The target was a bacterial CRISPR-associated protein.

Target sequence: MKKMFLIFSHSLTQSQREDAVSNFGIDEFVTLPDELKKIWASIPPEAKSIRLCVDKIAEWIKQNSSQGDYVLVQGDFGATLLIVDFCFENGLIPVYSTTARDADEKTFADGTVKVQRTFKHVRFRKYERWK

Starting nanobody, numbered sequentially along the chain: EVQLVESGGGLVQPGGSLTLSCAASGFTVGSYLMAWYRQAPGKKRELVAGIFANGSLMYMDSVKGRFTISRDNAKNSVYLQMNSLRAEDTAVYYCATRRRYSDNPNFVWGQGTLVTVSS

Predicted starting complex, target first:
């Protein structure tokens, strides 16, 4: 059974769930406990070091994961880098969702045409090491 | 050996309803992700609905509110209730699960059951 941990401030869209299930063989999605979600959502911008709060999330992942599990990680750049590095050191597969801007034209009842811009999930992409 | 047998397909008018059944053998449906996929002529197979081992549900956007996936652990079966059927729902519907202890992410598929929605 293969899990995807969601270190991610948003809910997955159906397109994201479908991609994970169909193309990555994911059988279960695992969300953070509420207290850890709050930490991830509010990485303090004034702090010089975030290791102590990110370590709580990394330890929880370590206790609940198996080698080869996926970790979707997106958020604060520094916190993301720490979790990605932790994944590599622990046999986990860190990924992020790529999106493309999609523009649709819509004609309203008054005859005006407006372009609506949305972001569509394209794929989960593995984080890469330089080497 | 894992086997999946679909049934319940047929010809139906737009706005009609069908219930698809998937009888499973060789494993327990409650322990694995179970999914319905469909494939229309000339199109790629697409995920329609899924039920995860923990009971959470997944639906493609175009069927949400019209289709309902369920399972019956006592009968070792999964169902797809399809309401308010439309011409675009015409396809061969496949039941799917993954093999136990496989590194291969590919599904095990049934033979499929044809649903035709004809105006």
């Amino acid at each position: 059974m293969k899990k995807m941990f969601l270190i991610f401030s948003h809910s997955l869209t159906q397109s994201q769930r479908e991609d994970a299930v169909s193309n990555f063989g994911i059988d279960e999605f695992v969300t953070l406990p509420d207290e850890l979600k709050k930490i991830w959502a509010s990485i303090p911008p004034e702090a010089k070091s975030i290791r102590l709060c990110v370590d709580k999330i990394a330890e929880w992942i370590k206790q609940n994961s198996s080698q080869g599990d996926y970790v979707l990680v997106q958020g604060d750049f520094g916190a993301t880098l720490l979790i990605v590095d932790f994944c590599f050191e622990n046999g986990l597969i860190p990924v992020y969702s790529t999106t493309a801007r999609d523009a649709d034209e819509k004609t309203f009842a008054d005859g005006t045409v407006k372009v609506q811009r949305t972001f569509k999930h394209v794929r989960f992409r593995k984080y890469e090491r330089w080497k | 050996e894992v086997q999946l047998v679909e049934s319940g397909g047929g010809l139906v008018q737009p706005g009609g309803s069908l219930t698809l059944s998937c009888a499973a053998s060789g494993f327990t449906v409650g322990s694995y992700l179970m999914a319905w996929y469909r494939q229309a002529p000339g199109k790629k197979r697409e995920l329609v609905a899924g039920i995860f081992a923990n009971g959470s549900l997944m639906y493609m956007d175009s069927v949400k509110g019209r289709f309902t996936i369920s399972r019956d652990n006592a009968k070792n079966s999964v169902y797809l209730q399809m309401n308010s059927l439309r011409a675009e729902d015409t396809a061969v519907y496949y039941c799917a699960t993954r093999r136990r202890y496989s590194d291969n992410p590919n599904f095990v598929w049934g033979q499929g059951t044809l649903v035709t929605v004809s105006s």

All structures here were predicted, and the binding outcomes were computed from them rather than measured.

## R100H and S102G

R100H and S102G changed two binder CDR3 residues, neither in steady contact with the target. In summary, the pair was a major setback for predicted binding. The variant could not be placed reliably on the target, which the original contacts did not explain. The starting sequence remained the working design.

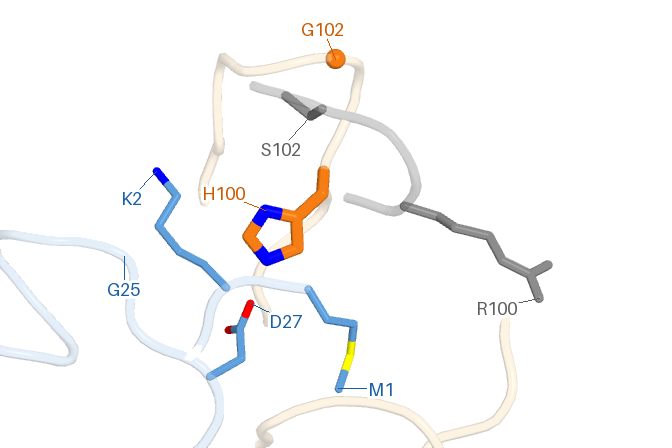
R100H and S102G laid onto the earlier pose, with old side chains gray, new ones orange, and target M1, K2, G25 and D27 blue. Each close-up shows one of several predicted models, with close polar atoms joined by dashes; the text goes by what most predictions agree on, which may be fewer bonds.

## R98G

R98G removed a CDR3 side chain that formed a salt bridge with target D27, lay against G25 and hydrogen-bonded to the V21 backbone. The mutation greatly weakened predicted affinity and was dropped. No dependable binding pose emerged, perhaps because glycine left a gap at the interface and loosened the loop.

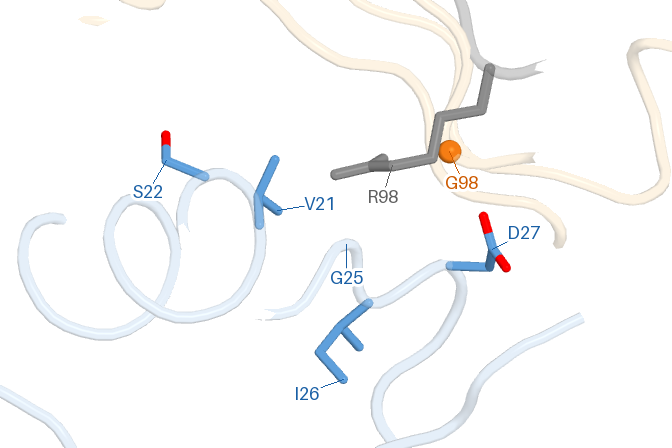
R98G with target V21, S22, G25, I26 and D27.

## L33M and S56E

L33M changed a CDR1 residue resting on target V21, and S56E a CDR2 residue that grazed target R17. The pair improved predicted binding and entered the working design.

M33 touched both target V21 and D27, and its backbone hydrogen-bonded to D27, while E56 only brushed target R17 and F29. Binder Y32 and A53 also settled against D27, with A53 adding a backbone-to-backbone hydrogen bond, although binder R98 lost its bond to V21. The longer, flexible methionine may have allowed a closer fit around D27, but neither mutation was tried alone.

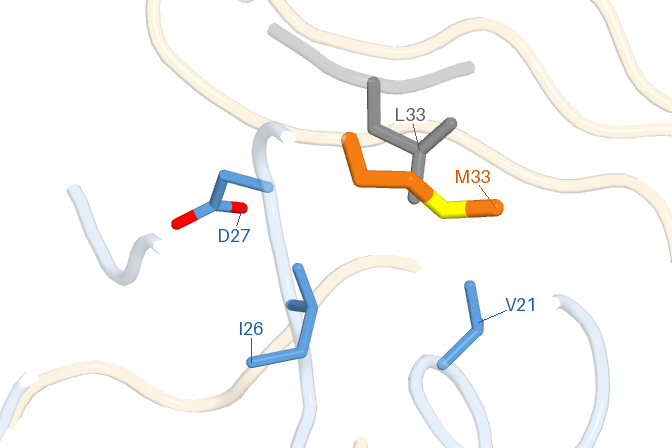
L33M with target V21, I26 and D27.

## M33N

M33N replaced the methionine that spanned target V21 and D27. It was a large loss for predicted binding, so M33 stayed. The variant had no convincing pose. Asparagine is polar, and probably covered the hydrophobic V21 less well than either leucine or methionine.

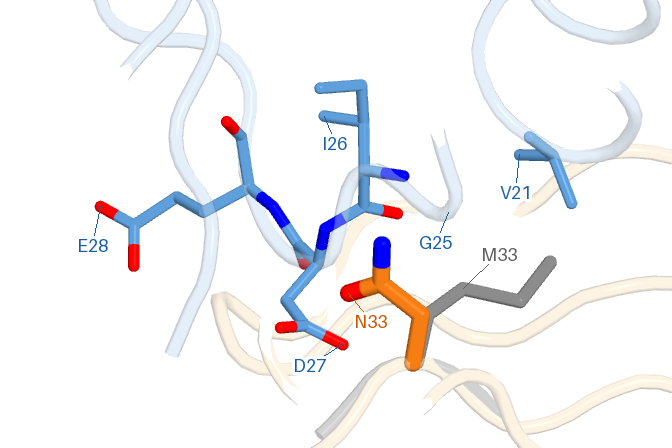
M33N laid onto the earlier pose, with target V21 and G25 through E28.

## Y32I

Y32I replaced the CDR1 tyrosine lying against target D27. The predicted result was a setback, and Y32 was kept. I32 still touched D27, binder R98 gained packing there, and binder D103 formed a salt bridge with target K2. These contacts did not explain the decline, though a branched side chain may have fitted less well than the flat ring.

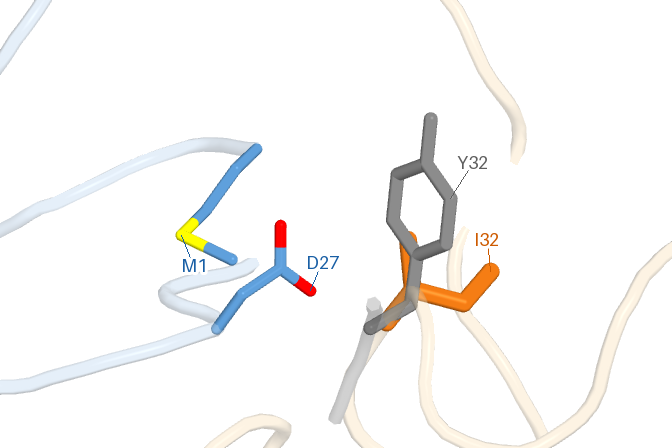
Y32I with target M1 and D27.

## Y32P and M58L

Y32P altered the same D27 contact, while M58L changed a CDR2 residue touching target Q14, R17, E18 and V21. Together they sharply weakened modelled affinity, and neither was kept. The complex was too uncertain to assign contacts. Proline could have distorted CDR1, or leucine could have fitted the target helix poorly, but the effects could not be separated.

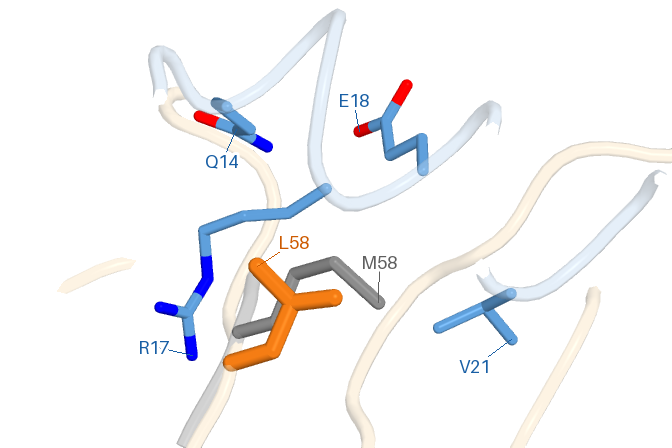
M58L with target Q14, R17, E18 and V21.

## R98I

R98I replaced an arginine that by now packed against target G25, hydrogen-bonded to its backbone and still paired with D27. The mutation improved computed binding and was carried forward.

I98 lay against target V21 and G25. Binder R100 gained contact with target K2, while binder F107 lost contact with V21. The salt bridge was evidently dispensable in this background. Taken with R98G, this suggested that position 98 needed bulk more than charge, with isoleucine suiting the nonpolar V21.

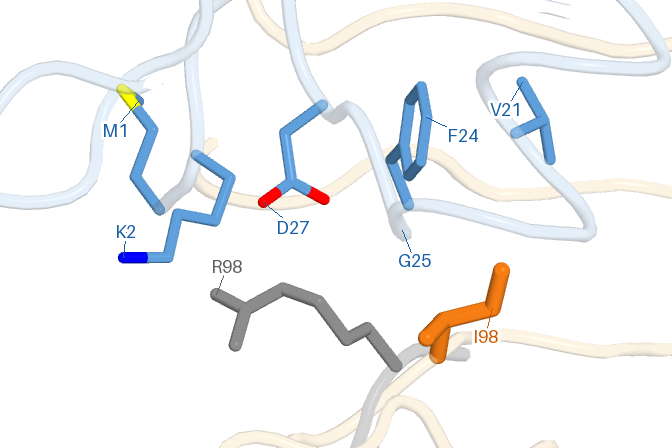
R98I with target residues including V21, F24, G25 and D27.

## R100H and F107P

R100H changed a residue that touched target K2 and hydrogen-bonded to the F24 backbone, and F107P removed a CDR3 ring resting on target S22. The combination was a heavy loss for predicted binding and was discarded. No reliable pose was found. Proline may have cost both packing and loop shape, although its effect was not isolated.

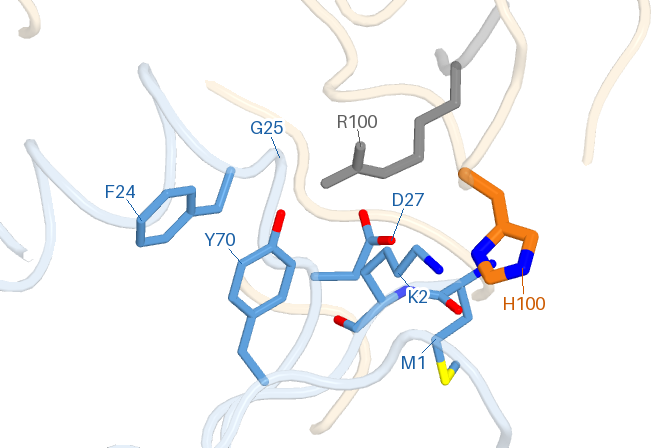
R100H laid onto the earlier pose, with target residues including K2, F24, G25 and Y70.

## S102G

S102G, this time alone, changed a CDR3 serine with no stable target contact. Overall it was a predicted improvement, and it joined the working design. G102 made no stable contact either, but binder E56 gained a salt bridge with target R17. The benefit was probably indirect, with glycine perhaps letting the loop relax and the binder settle differently.

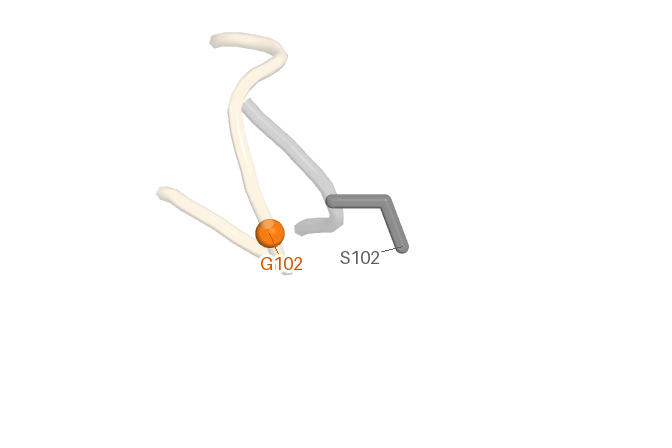
S102G, with no target residue close enough to be drawn.

## R100H

R100H alone replaced the arginine that bonded to the target F24 backbone and lay against K2, close to its positive charge. It left predicted affinity about as it was, and R100 stayed.

H100 kept both contacts without the like-charge pairing, so that repulsion seemed to cost little. Histidine here had fared very badly alongside G102 in the starting design, which suggested that the pair's effect depended on the surrounding sequence.

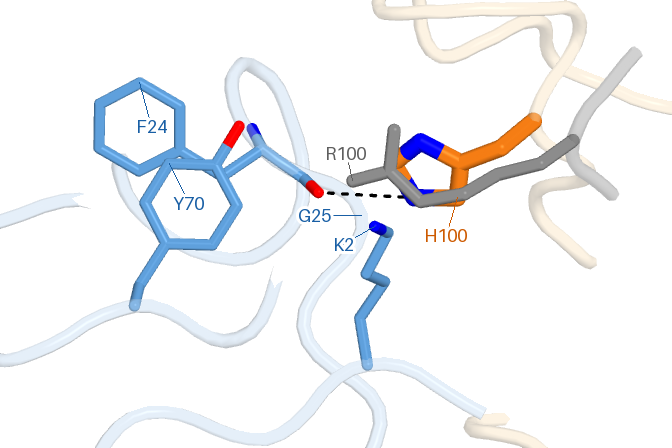
R100H with target K2, F24, G25 and Y70.

## S31R and R100H

S31R changed a CDR1 residue that only skimmed target M1 and D27, while R100H again altered the contact with target K2 and F24. The pair hardly moved modelled binding and was not adopted. R31 remained marginal and formed no salt bridge with D27, probably sitting too far toward the edge. H100 kept the existing contacts and added packing and a hydrogen bond to the target G25 backbone, without evident benefit.

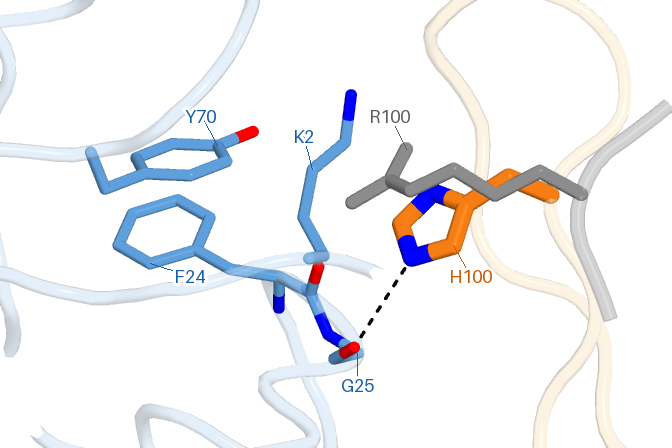
R100H in the double variant, with target K2, F24, G25 and Y70.

## Y32T and F52R

Y32T and F52R removed two binder rings, the first touching target D27 and the second, in CDR2, spanning target V21, D27 and F29. This was a large loss for computed binding, and both rings were retained. The variant found no well-defined pose. A charge beside the hydrophobic V21 and F29 was plausibly costly, but losing the tyrosine could also have contributed.

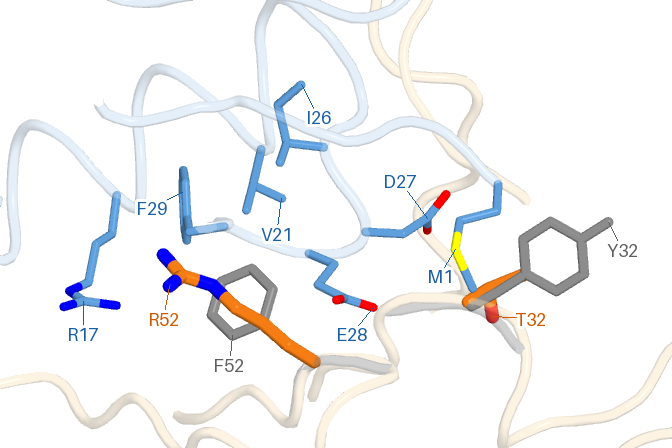
F52R and Y32T laid onto the earlier pose, with target residues including V21, D27 and F29.

## Y32N and R100Q

Y32N replaced the ring on target D27, and R100Q the arginine contacting target K2 and the F24 backbone. The prediction amounted to a severe setback, leaving the working design unchanged. The binder's placement was too uncertain to interpret. Disturbing contacts in CDR1 and CDR3 at once may have left too little to anchor it.

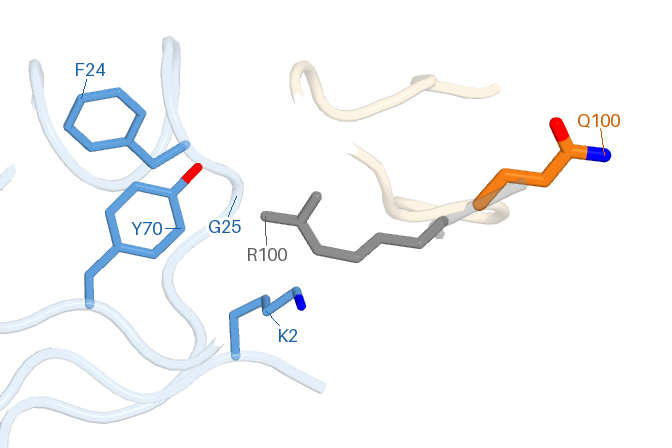
R100Q with target K2, F24, G25 and Y70.

## Y32W

Y32W enlarged the aromatic side chain that rested on target D27. It greatly weakened predicted affinity and was set aside.

W32 had no steady target contact. Binder A53 lost its packing and backbone bond with D27, and binder E56 lost its salt bridge to target R17. Instead, binder Y37, L47 and D61 gained contacts with target S22, V21 and Q14, respectively. Tryptophan was probably too bulky, shifting the binder toward its framework face.

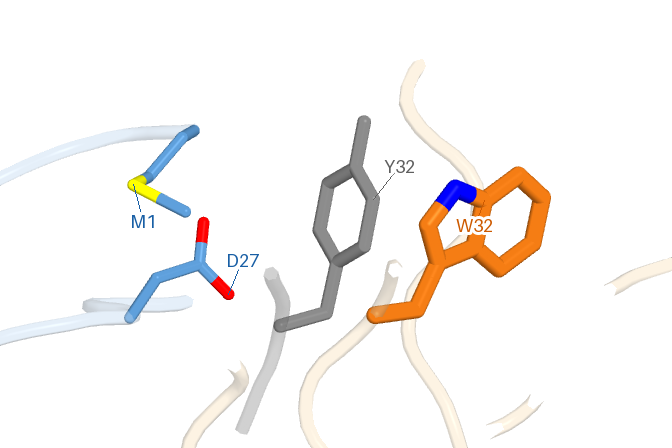
Y32W with target M1 and D27.

## Y32N

Y32N alone put a small amide in place of the ring against target D27. It impaired modelled binding, so tyrosine stayed. N32 scarcely reached D27, consistent with a need for tyrosine's size and shape. The decline was smaller than with R100Q included, suggesting that glutamine had added to that loss.

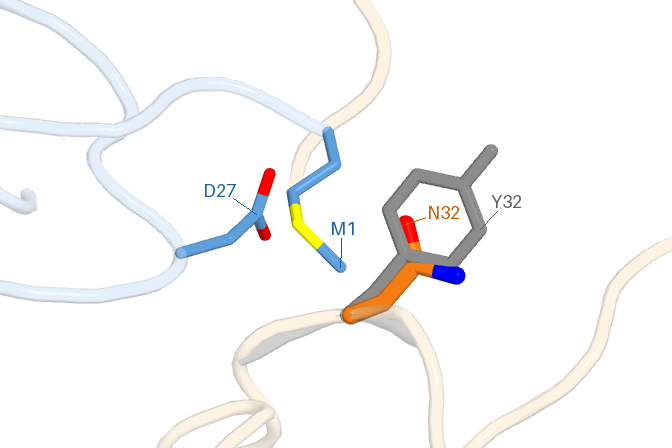
Y32N with target M1 and D27.

## G30S and R100H

G30S changed a CDR1 glycine without lasting target contact, and R100H the arginine beside target K2 and F24. The pair was neutral for predicted binding and was not carried forward. S30 gained no steady contact, while H100 preserved the K2 packing and the bond to the F24 backbone, which likely explained the similar outcome.

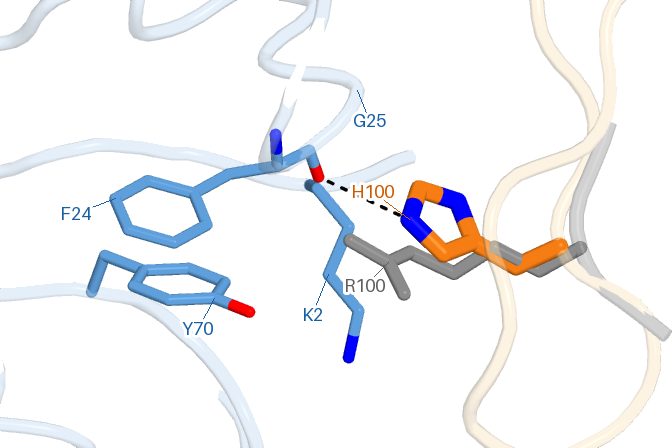
R100H from this pair, with target K2, F24, G25 and Y70.

## The final design and what the target favored

The best design carried L33M, S56E, R98I and S102G. Its predicted binding was far better than that of the starting nanobody, although confidence in the modelled interface was only moderate.

Final sequence: EVQLVESGGGLVQPGGSLTLSCAASGFTVGSYMMAWYRQAPGKKRELVAGIFANGELMYMDSVKGRFTISRDNAKNSVYLQMNSLRAEDTAVYYCATIRRYGDNPNFVWGQGTLVTVSS

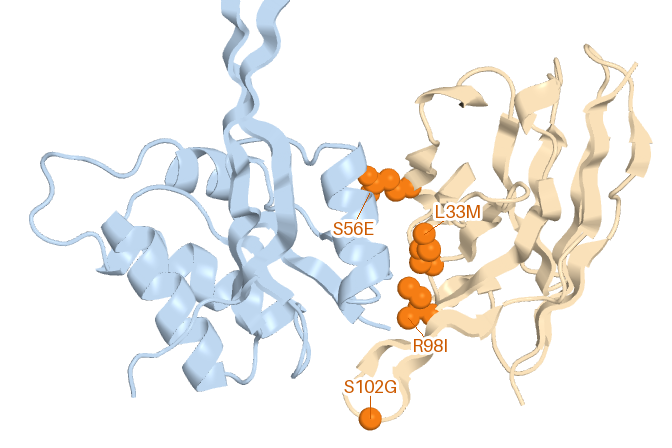
The final complex, with the target pale blue, the binder pale orange and side chains that differ from the start as orange spheres.

The predictions favored hydrophobic cover for target V21, supplied by binder M33, F52 and I98. They also favored a close fit around target D27, through packing from binder Y32, M33, F52 and A53 and hydrogen bonds from the backbones of M33 and A53. A salt bridge to D27 was not required.

Around this core, the preferred design paired acidic E56 with target R17, and placed binder L47, N54, Y59, P105 and F107 at target E18, E28, Q14, F24 and S22, respectively. In this background, binder position 100 accepted arginine or histidine, both bonding to the target F24 backbone, and position 102 favored glycine over serine despite lacking steady contact.

The predictions disfavored asparagine at binder position 33, glycine at 98, and swapping Y32 for a branched, smaller or bulkier residue. Proline at 32 or 107, T32, R52, L58 and Q100 also warranted caution, though each appeared only in a double variant.